The binder covered a patch on a NUDIX domain-containing protein from Cellvibrionaceae where several loops met strands and helices. Hydrophobic and aromatic side chains lay there among histidines and charged groups of both signs.

The target sequence was: MDKACPVVLRNRENQLEILAFRHPLAGTQLVKGTIEPGEASFAASQRELFEEAGITLKAKDQLLKWQRRPDEPIWDIWVMEPGDHLPDCWDHYCEDDGGRLFHYFWHPLSLSTDSEWHPVFVDALTAIRETIVNTQHWRVK

The binder was a nanobody (VHH) that reached this surface with all three of its binding loops, CDR1, CDR2 and CDR3. Its starting sequence was: QLQLVESGGGLVQAGGSMRLSCAASRNIENDPDGWHRQAPGKQRELVAKIIADLPSYADSVKGRFTISRDNTKNTVYLQMNSLKVEDTAVYYCAAYDYDEVKEYWGQGTQVTVSS

The predicted pose of the binder on its target:
């Protein structure tokens, strides 16, 4: 099943940051979820962002289609509206895992990942960073 | 779906050792794993977790407990040494399916440490 991944970026002190969250057991991740049958991937990105993070942003640009390994799902990765007005951190209650609080925060895009990052999302972040740098899709005005 | 089955619990004397096993029904190489425990009348607490082969521990068990994973057997272990009466609890294995964004839990195994 293909995945939608809504990338939310902000500019803080001339540094591009990406929205991430921390799960108590599973560590640091990005928002992503399964595209439902008949659902456009941009719509899935918007829906998953609301469900997982409690925020509403429109999808702006498809950044890349990414596949970690040949037998793993393809991620359709979308850049959303800028998150410059969002809080520096917040908690969101997620029902999917029996009522856990997911802690949202911002990760500087150029910063390497620490050992709390889930390894699949280390790879995803690397691909996202490389794509942004190589295509110059997102620039600080 | 993911099924987790704990084994290895039982009765042990204080100062003793015990190894818990958690067998998974599929490959869990990409899934963070952890052990939680719940003592009578207390909240369930995370004891140990492993993400990308990097373990971490609650302060109360550091130096006494070791979490490990054997991906060829789809099994997570908790080696418990220098056991104390306060380690008495039901121990639960948990795994996080990053693809489904869902936690899976075993049914638990009782560990009783007698003085």
């Amino acid at each position: 099943m293909d995945k939608a991944c809504p990338v939310v970026l902000r500019n803080r002190e001339n540094q591009l940051e990406i929205l991430a969250f921390r799960h108590p057991l599973a560590g640091t991740q990005l928002v992503k979820g399964t595209i439902e049958p008949g659902e456009a991937s941009f719509a899935a990105s918007q829906r998953e962002l609301f469900e997982e993070a409690g925020i509403t942003l429109k999808a702006k640009d498809q950044l890349l289609k990414w596949q970690r390994r040949p037998d793993e799902p393809i991620w359709d990765i979308w850049v959303m509206e800028p998150g410059d007005h969002l809080p520096d951190c917040w908690d969101h209650y997620c029902e999917d895992d029996g009522g856990r609080l997911f802690h949202y925060f911002w990760h500087p895009l150029s910063l390497s990942t620490d050992s709390e990052w889930h390894p699949v999302f280390v790879d995803a972040l690397t691909a996202i960073r490389e794509t942004i740098v190589n295509t110059q899709h997102w620039r600080v005005k | 779906q993911l099924q987790l089955v704990e084994s290895g619990g039982g009765l042990v004397q204080a100062g003793g050792s015990m190894r818990l096993s958690c067998a998974a029904s599929r490959n869990i190489e990409n899934d963070p794993d952890g052990w939680h425990r719940q003592a009578p009348g207390k909240q369930r607490e995370l004891v140990a977790k492993i993400i990308a082969d990097l373990p971490s521990y609650a302060d109360s068990v550091k130096g006494r407990f070791t979490i490990s994973r054997d991906n060829t057997k789809n099994t997570v272990y908790l080696q418990m040494n220098s056991l104390k009466v306060e380690d008495t609890a039901v121990y639960y294995c948990a795994a996080y399916d990053y693809d489904e964004v869902k936690e899976y839990w075993g049914q638990g195994t009782q560990v009783t440490v007698s003085s």

All structures and binding effects described here were predicted by computation, and none was measured. Each design added one mutation to the template, the best binder up to that point. Residue numbers run sequentially along each chain and follow no antibody scheme.

## Design 1: K49M

The K49M variant, altered in CDR2, was expected to bind the target more weakly than the starting template. The lysine had formed a salt bridge with target E116, hydrogen-bonded to the backbone of target P24 and rested against target L25. With methionine, no reliable complex emerged. Methionine keeps a long nonpolar chain but lacks the charged amine, so the polar bonds probably mattered.

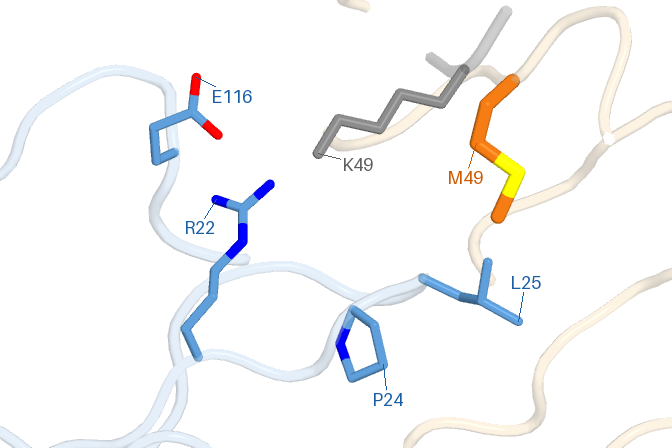
Close-up of K49M, with the old side chain in gray, the new one in orange and target R22, P24, L25 and E116 in blue. The close-ups each come from a single predicted structure, whose polar contacts are dashed; the text follows the consensus of the predictions, so the two can differ.

## Design 2: I51H

With I51H in place in CDR2, the binder was predicted to underperform the template. The isoleucine had leaned on target A26, whereas the histidine variant could not be placed on the target with confidence. A flat, polar ring may have been a poor partner for the methyl group of an alanine.

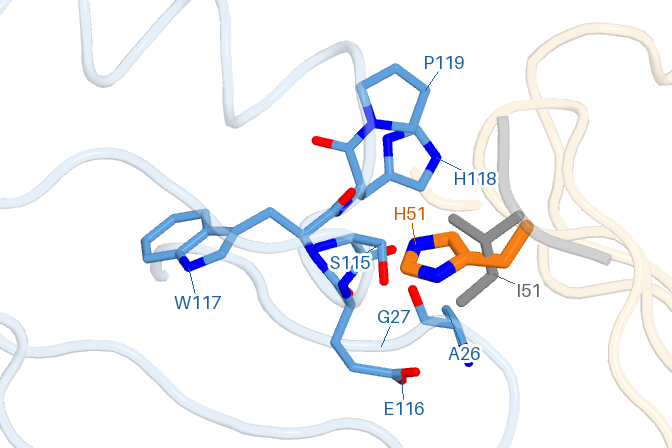
Close-up of I51H with target residues including A26, G27, H118 and P119.

## Design 3: A94L

Once A94L was made in CDR3, the modelled binder gripped the target more loosely than the template did. The alanine had only grazed target L25, and leucine left the binding arrangement uncertain. A light contact need not mean spare room, and the larger side chain perhaps crowded its surroundings.

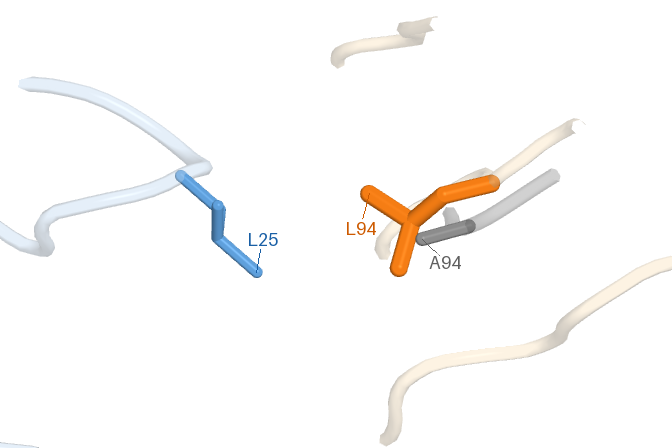
Close-up of A94L with target L25.

## Design 4: E103L

CDR3 was changed by E103L, and what followed was an enhancement of predicted binding. The glutamate had touched target H23, D97 and R100, with a hydrogen bond to H23 and a salt bridge to R100, but its negative charge sat close to that of D97. Leucine simply lay against target R100. Elsewhere, binder H36 gained contact with target L25, and binder Y96 lost its hydrogen bond to target Q29.

Removing the repulsion, along with the cost of drawing a charge out of water, plausibly outweighed the lost bonds. E103L was carried forward in the template.

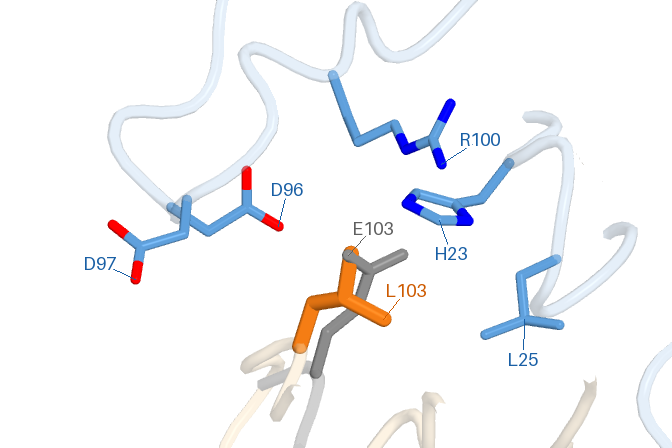
Close-up of E103L with target H23, L25, D96, D97 and R100.

## Design 5: P32L

The CDR1 variant P32L was expected to bind far more weakly than the template. Proline had nestled against target A26 and H118, and with leucine no dependable bound structure was found. Both residues are nonpolar, which suggested a problem of fit, with leucine projecting too far from the backbone.

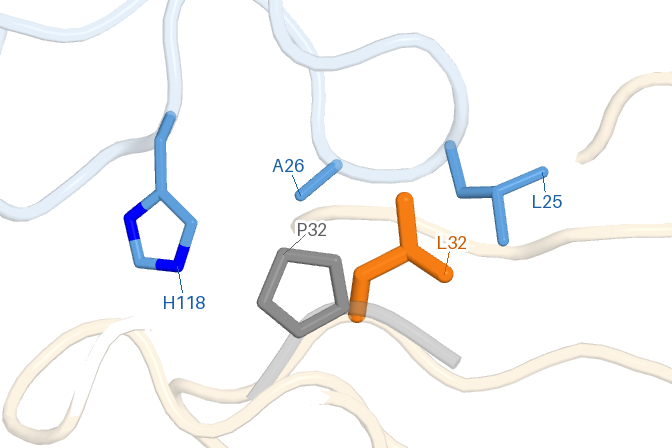
Close-up of P32L with target L25, A26 and H118.

## Design 6: Y96F

With Y96F in CDR3, the binder fell short of the template in computed binding. Tyrosine had contacted target H23, A26, Q29 and F102, and phenylalanine kept all of these but Q29. Nearby, binder D99 lost backbone hydrogen bonds to target K3 and K32 while gaining a salt bridge with K32. The two rings differ only by a hydroxyl, which seemed to help in reaching target Q29 and positioning the loop.

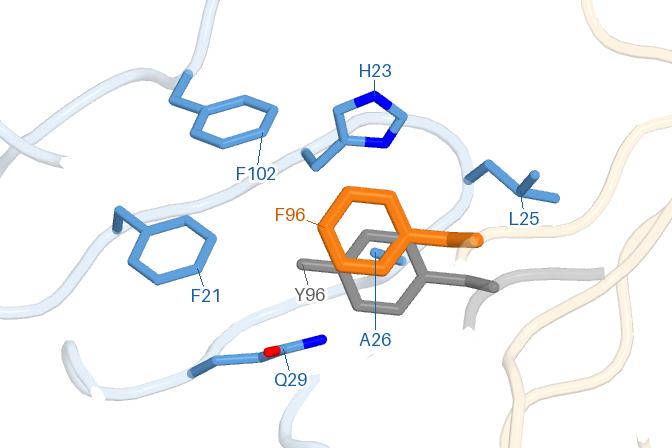
Close-up of Y96F with target residues including H23, A26, Q29 and F102.

## Design 7: Y96E

Once Y96E was made, the predicted grip on the target was far looser than the template's. Glutamate removed the ring that had lain against target H23, A26, Q29 and F102, and the variant had no well-defined placement. A smaller, charged side chain probably could not stand in for that broad aromatic surface.

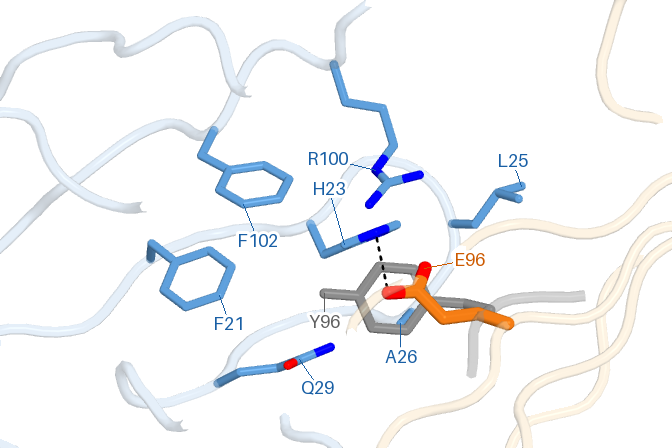
Close-up of Y96E with target residues including H23, Q29, R100 and F102.

## Design 8: P32A

The CDR1 mutation P32A brought a large enhancement of predicted binding. Where proline had met target A26 and H118, alanine met L25 and A26. Binder Y96 regained its hydrogen bond to target Q29, and binder Y98 settled against target A26 and hydrogen-bonded to its backbone. In exchange, Y98 left target V120, and backbone hydrogen bonds from binder N30 to target H118 and from binder D99 to target K3 disappeared.

Taken with P32L, this suggested that a small residue here let the loops seat better. P32A joined E103L in the template.

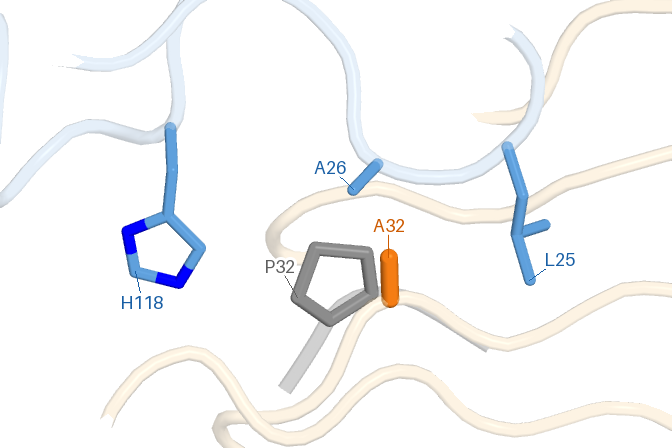
Close-up of P32A with target L25, A26 and H118.

## Design 9: Y98L

Compared with this template, the CDR3 variant Y98L was expected to bind much more weakly. The tyrosine had spanned target A26, Q29, H118 and F121, hydrogen-bonding to the backbone of A26 and, through its own backbone, to target K32. Leucine gave no trustworthy model of the complex. It preserved hydrophobic character, but presumably lacked the reach of the ring and its hydroxyl.

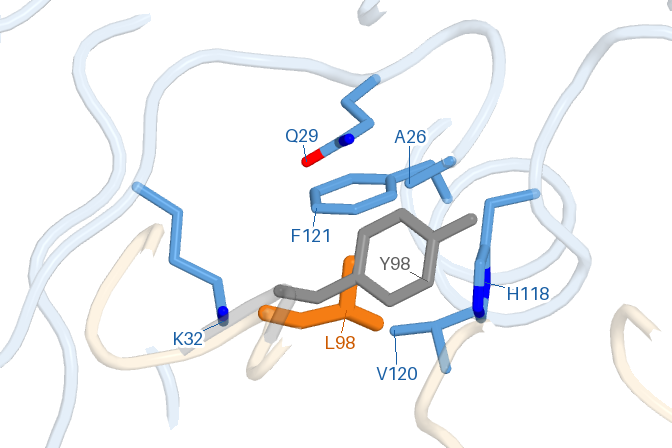
Close-up of Y98L with target A26, Q29, K32, H118, V120 and F121.

## Design 10: G34W

With G34W in CDR1, the binder was predicted to underperform the template by a wide margin. Glycine had just brushed target L25, and the tryptophan variant found no convincing position on the target. Exchanging the smallest residue for the largest likely caused a clash, either with the target or within the nanobody.

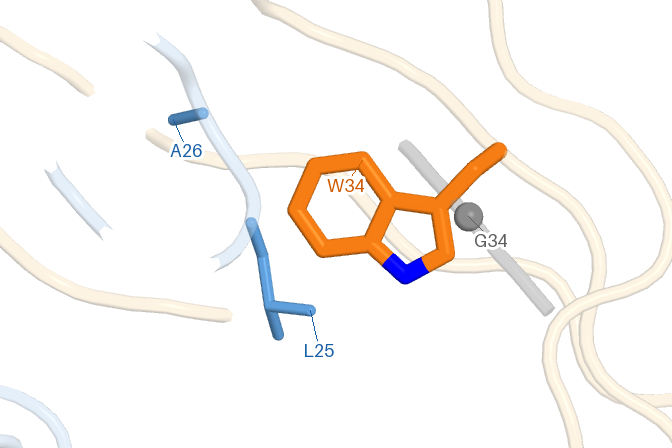
Close-up of G34W with target L25 and A26.

## Design 11: Y98S

After Y98S, the modelled binder held the target far more loosely than the template did. The ring that had bridged target A26, Q29, H118 and F121 was gone, and the complex was too uncertain to reveal new contacts. Serine offers a hydroxyl on a very short side chain. Together with Y98L, this implied that neither a hydroxyl nor nonpolar bulk alone could replace tyrosine.

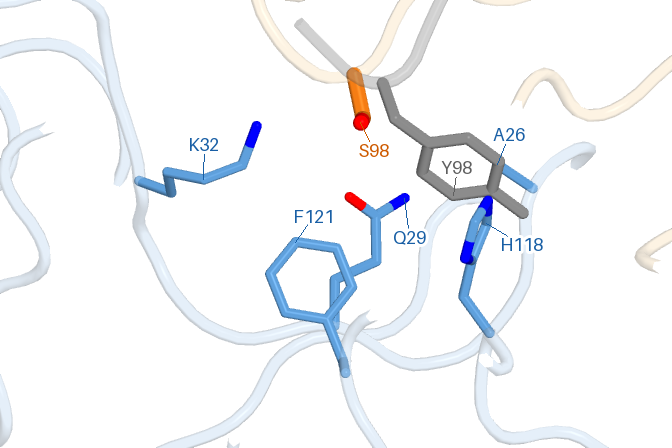
Close-up of Y98S with target A26, Q29, K32, H118 and F121.

## Design 12: D33G

CDR1 was changed by D33G, and computed binding was enhanced. Aspartate and glycine alike made only marginal contact with target L25. Farther away, binder V101 gained a backbone hydrogen bond to target R100, while binder D99 lost a salt bridge with target K32. The local contacts did not explain the gain, though added flexibility or the removal of a charge may have helped. D33G was kept in the template.

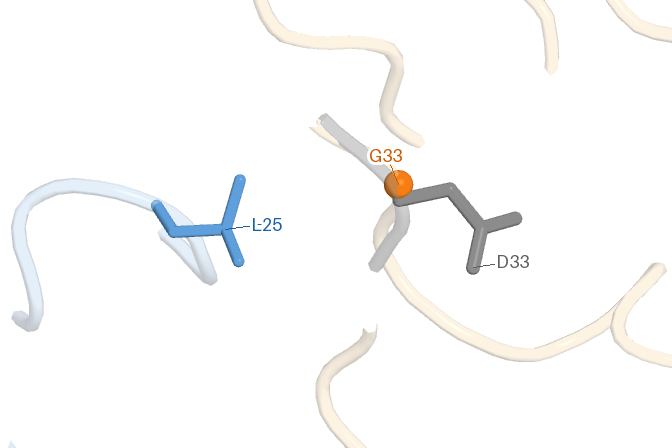
Close-up of D33G with target L25.

## Design 13: Y96A

The Y96A variant was expected to bind far more weakly than the updated template. Tyrosine had contacted target H23, A26, Q29 and F102 and hydrogen-bonded to Q29, whereas alanine reached only L25 and A26. Binder Y98 also shifted from target A26 and Q29 toward K32 and V120, and binder V101 picked up target F21. These new contacts apparently could not make up for a ring that both covered the target and supported the rest of CDR3.

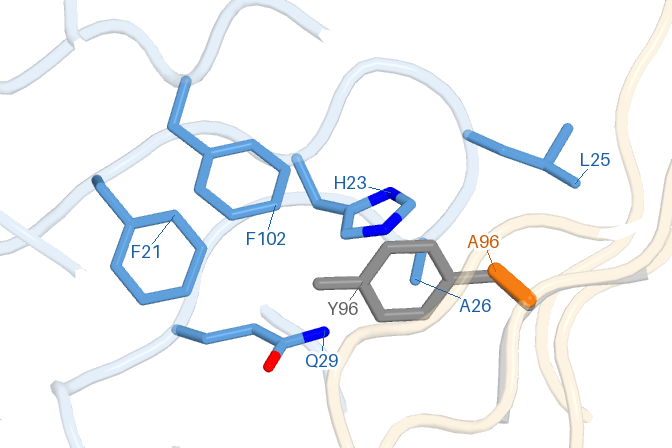
Close-up of Y96A with target F21, H23, L25, A26, Q29 and F102.

## Design 14: V101S

With V101S in CDR3, the binder trailed the template in predicted binding. Valine had pressed against target E52 and F102 and made a backbone hydrogen bond to target R100, but serine only skimmed target K32. Binder Y96 also lost touch with target F102, although binder D99 gained a backbone hydrogen bond to target K3. Valine's branched, nonpolar side chain probably helped hold the loop against that phenylalanine.

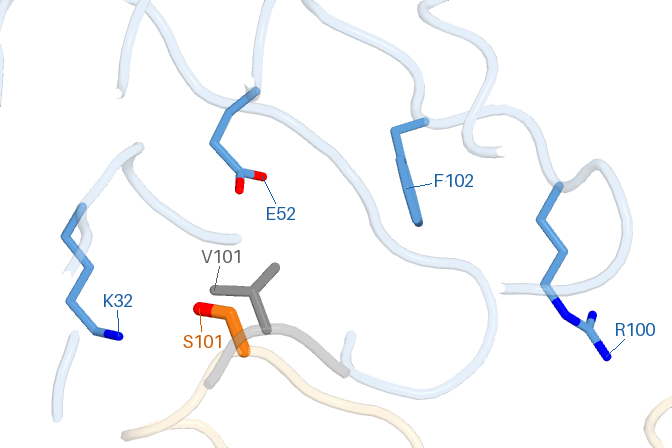
Close-up of V101S with target K32, E52, R100 and F102.

## Design 15: S56T

Once S56T was made in CDR2, the binder was predicted to grip the target about as tightly as the template did. Serine had made no lasting contact, and threonine scarcely reached target E116. Binder D99 gained a backbone hydrogen bond to target K3, with no evident benefit. A conservative mutation at the rim seemed to matter little, and it was not kept.

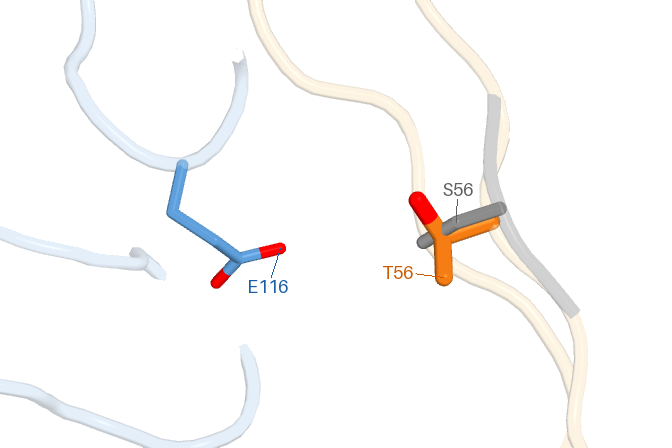
Close-up of S56T with target E116.

## What the target wanted

The best binder overall was design 12, which combined P32A, D33G and E103L. Its predicted binding was far better than that of the starting nanobody, and its interface was modelled with confidence.

Its sequence was: QLQLVESGGGLVQAGGSMRLSCAASRNIENDAGGWHRQAPGKQRELVAKIIADLPSYADSVKGRFTISRDNTKNTVYLQMNSLKVEDTAVYYCAAYDYDEVKLYWGQGTQVTVSS

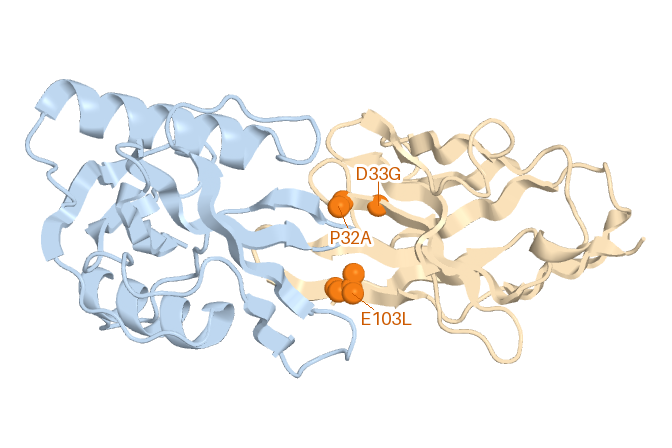
The whole final complex, with the target in pale blue, the binder in pale orange and the mutations P32A, D33G and E103L as orange spheres.

The predictions favored a binder that gathered around target L25 and A26, with tyrosines at CDR3 positions 96 and 98. Binder Y96 extended to target H23, Q29 and F102, and binder Y98 to target H118 and F121. Every replacement tried for either lowered predicted binding, severely when the ring was removed. In CDR2, the favored residues were lysine at 49, paired with target E116 and the backbone of target P24, and nonpolar isoleucine at 51, against target A26 and H118.

Around these anchors, the predictions preferred small residues in CDR1, with alanine at 32 and glycine at 33 and 34, as well as alanine at 94 in CDR3. Aliphatic side chains suited the later part of CDR3, where valine at 101 met target F102 and leucine at 103 lay against target H23 in the final model. The features to avoid in the binder, by these predictions, were bulk at 32, 34 or 94, loss of the positive charge at 49, polar replacements at 51 or 101, and a negative charge at 103 beside target D97.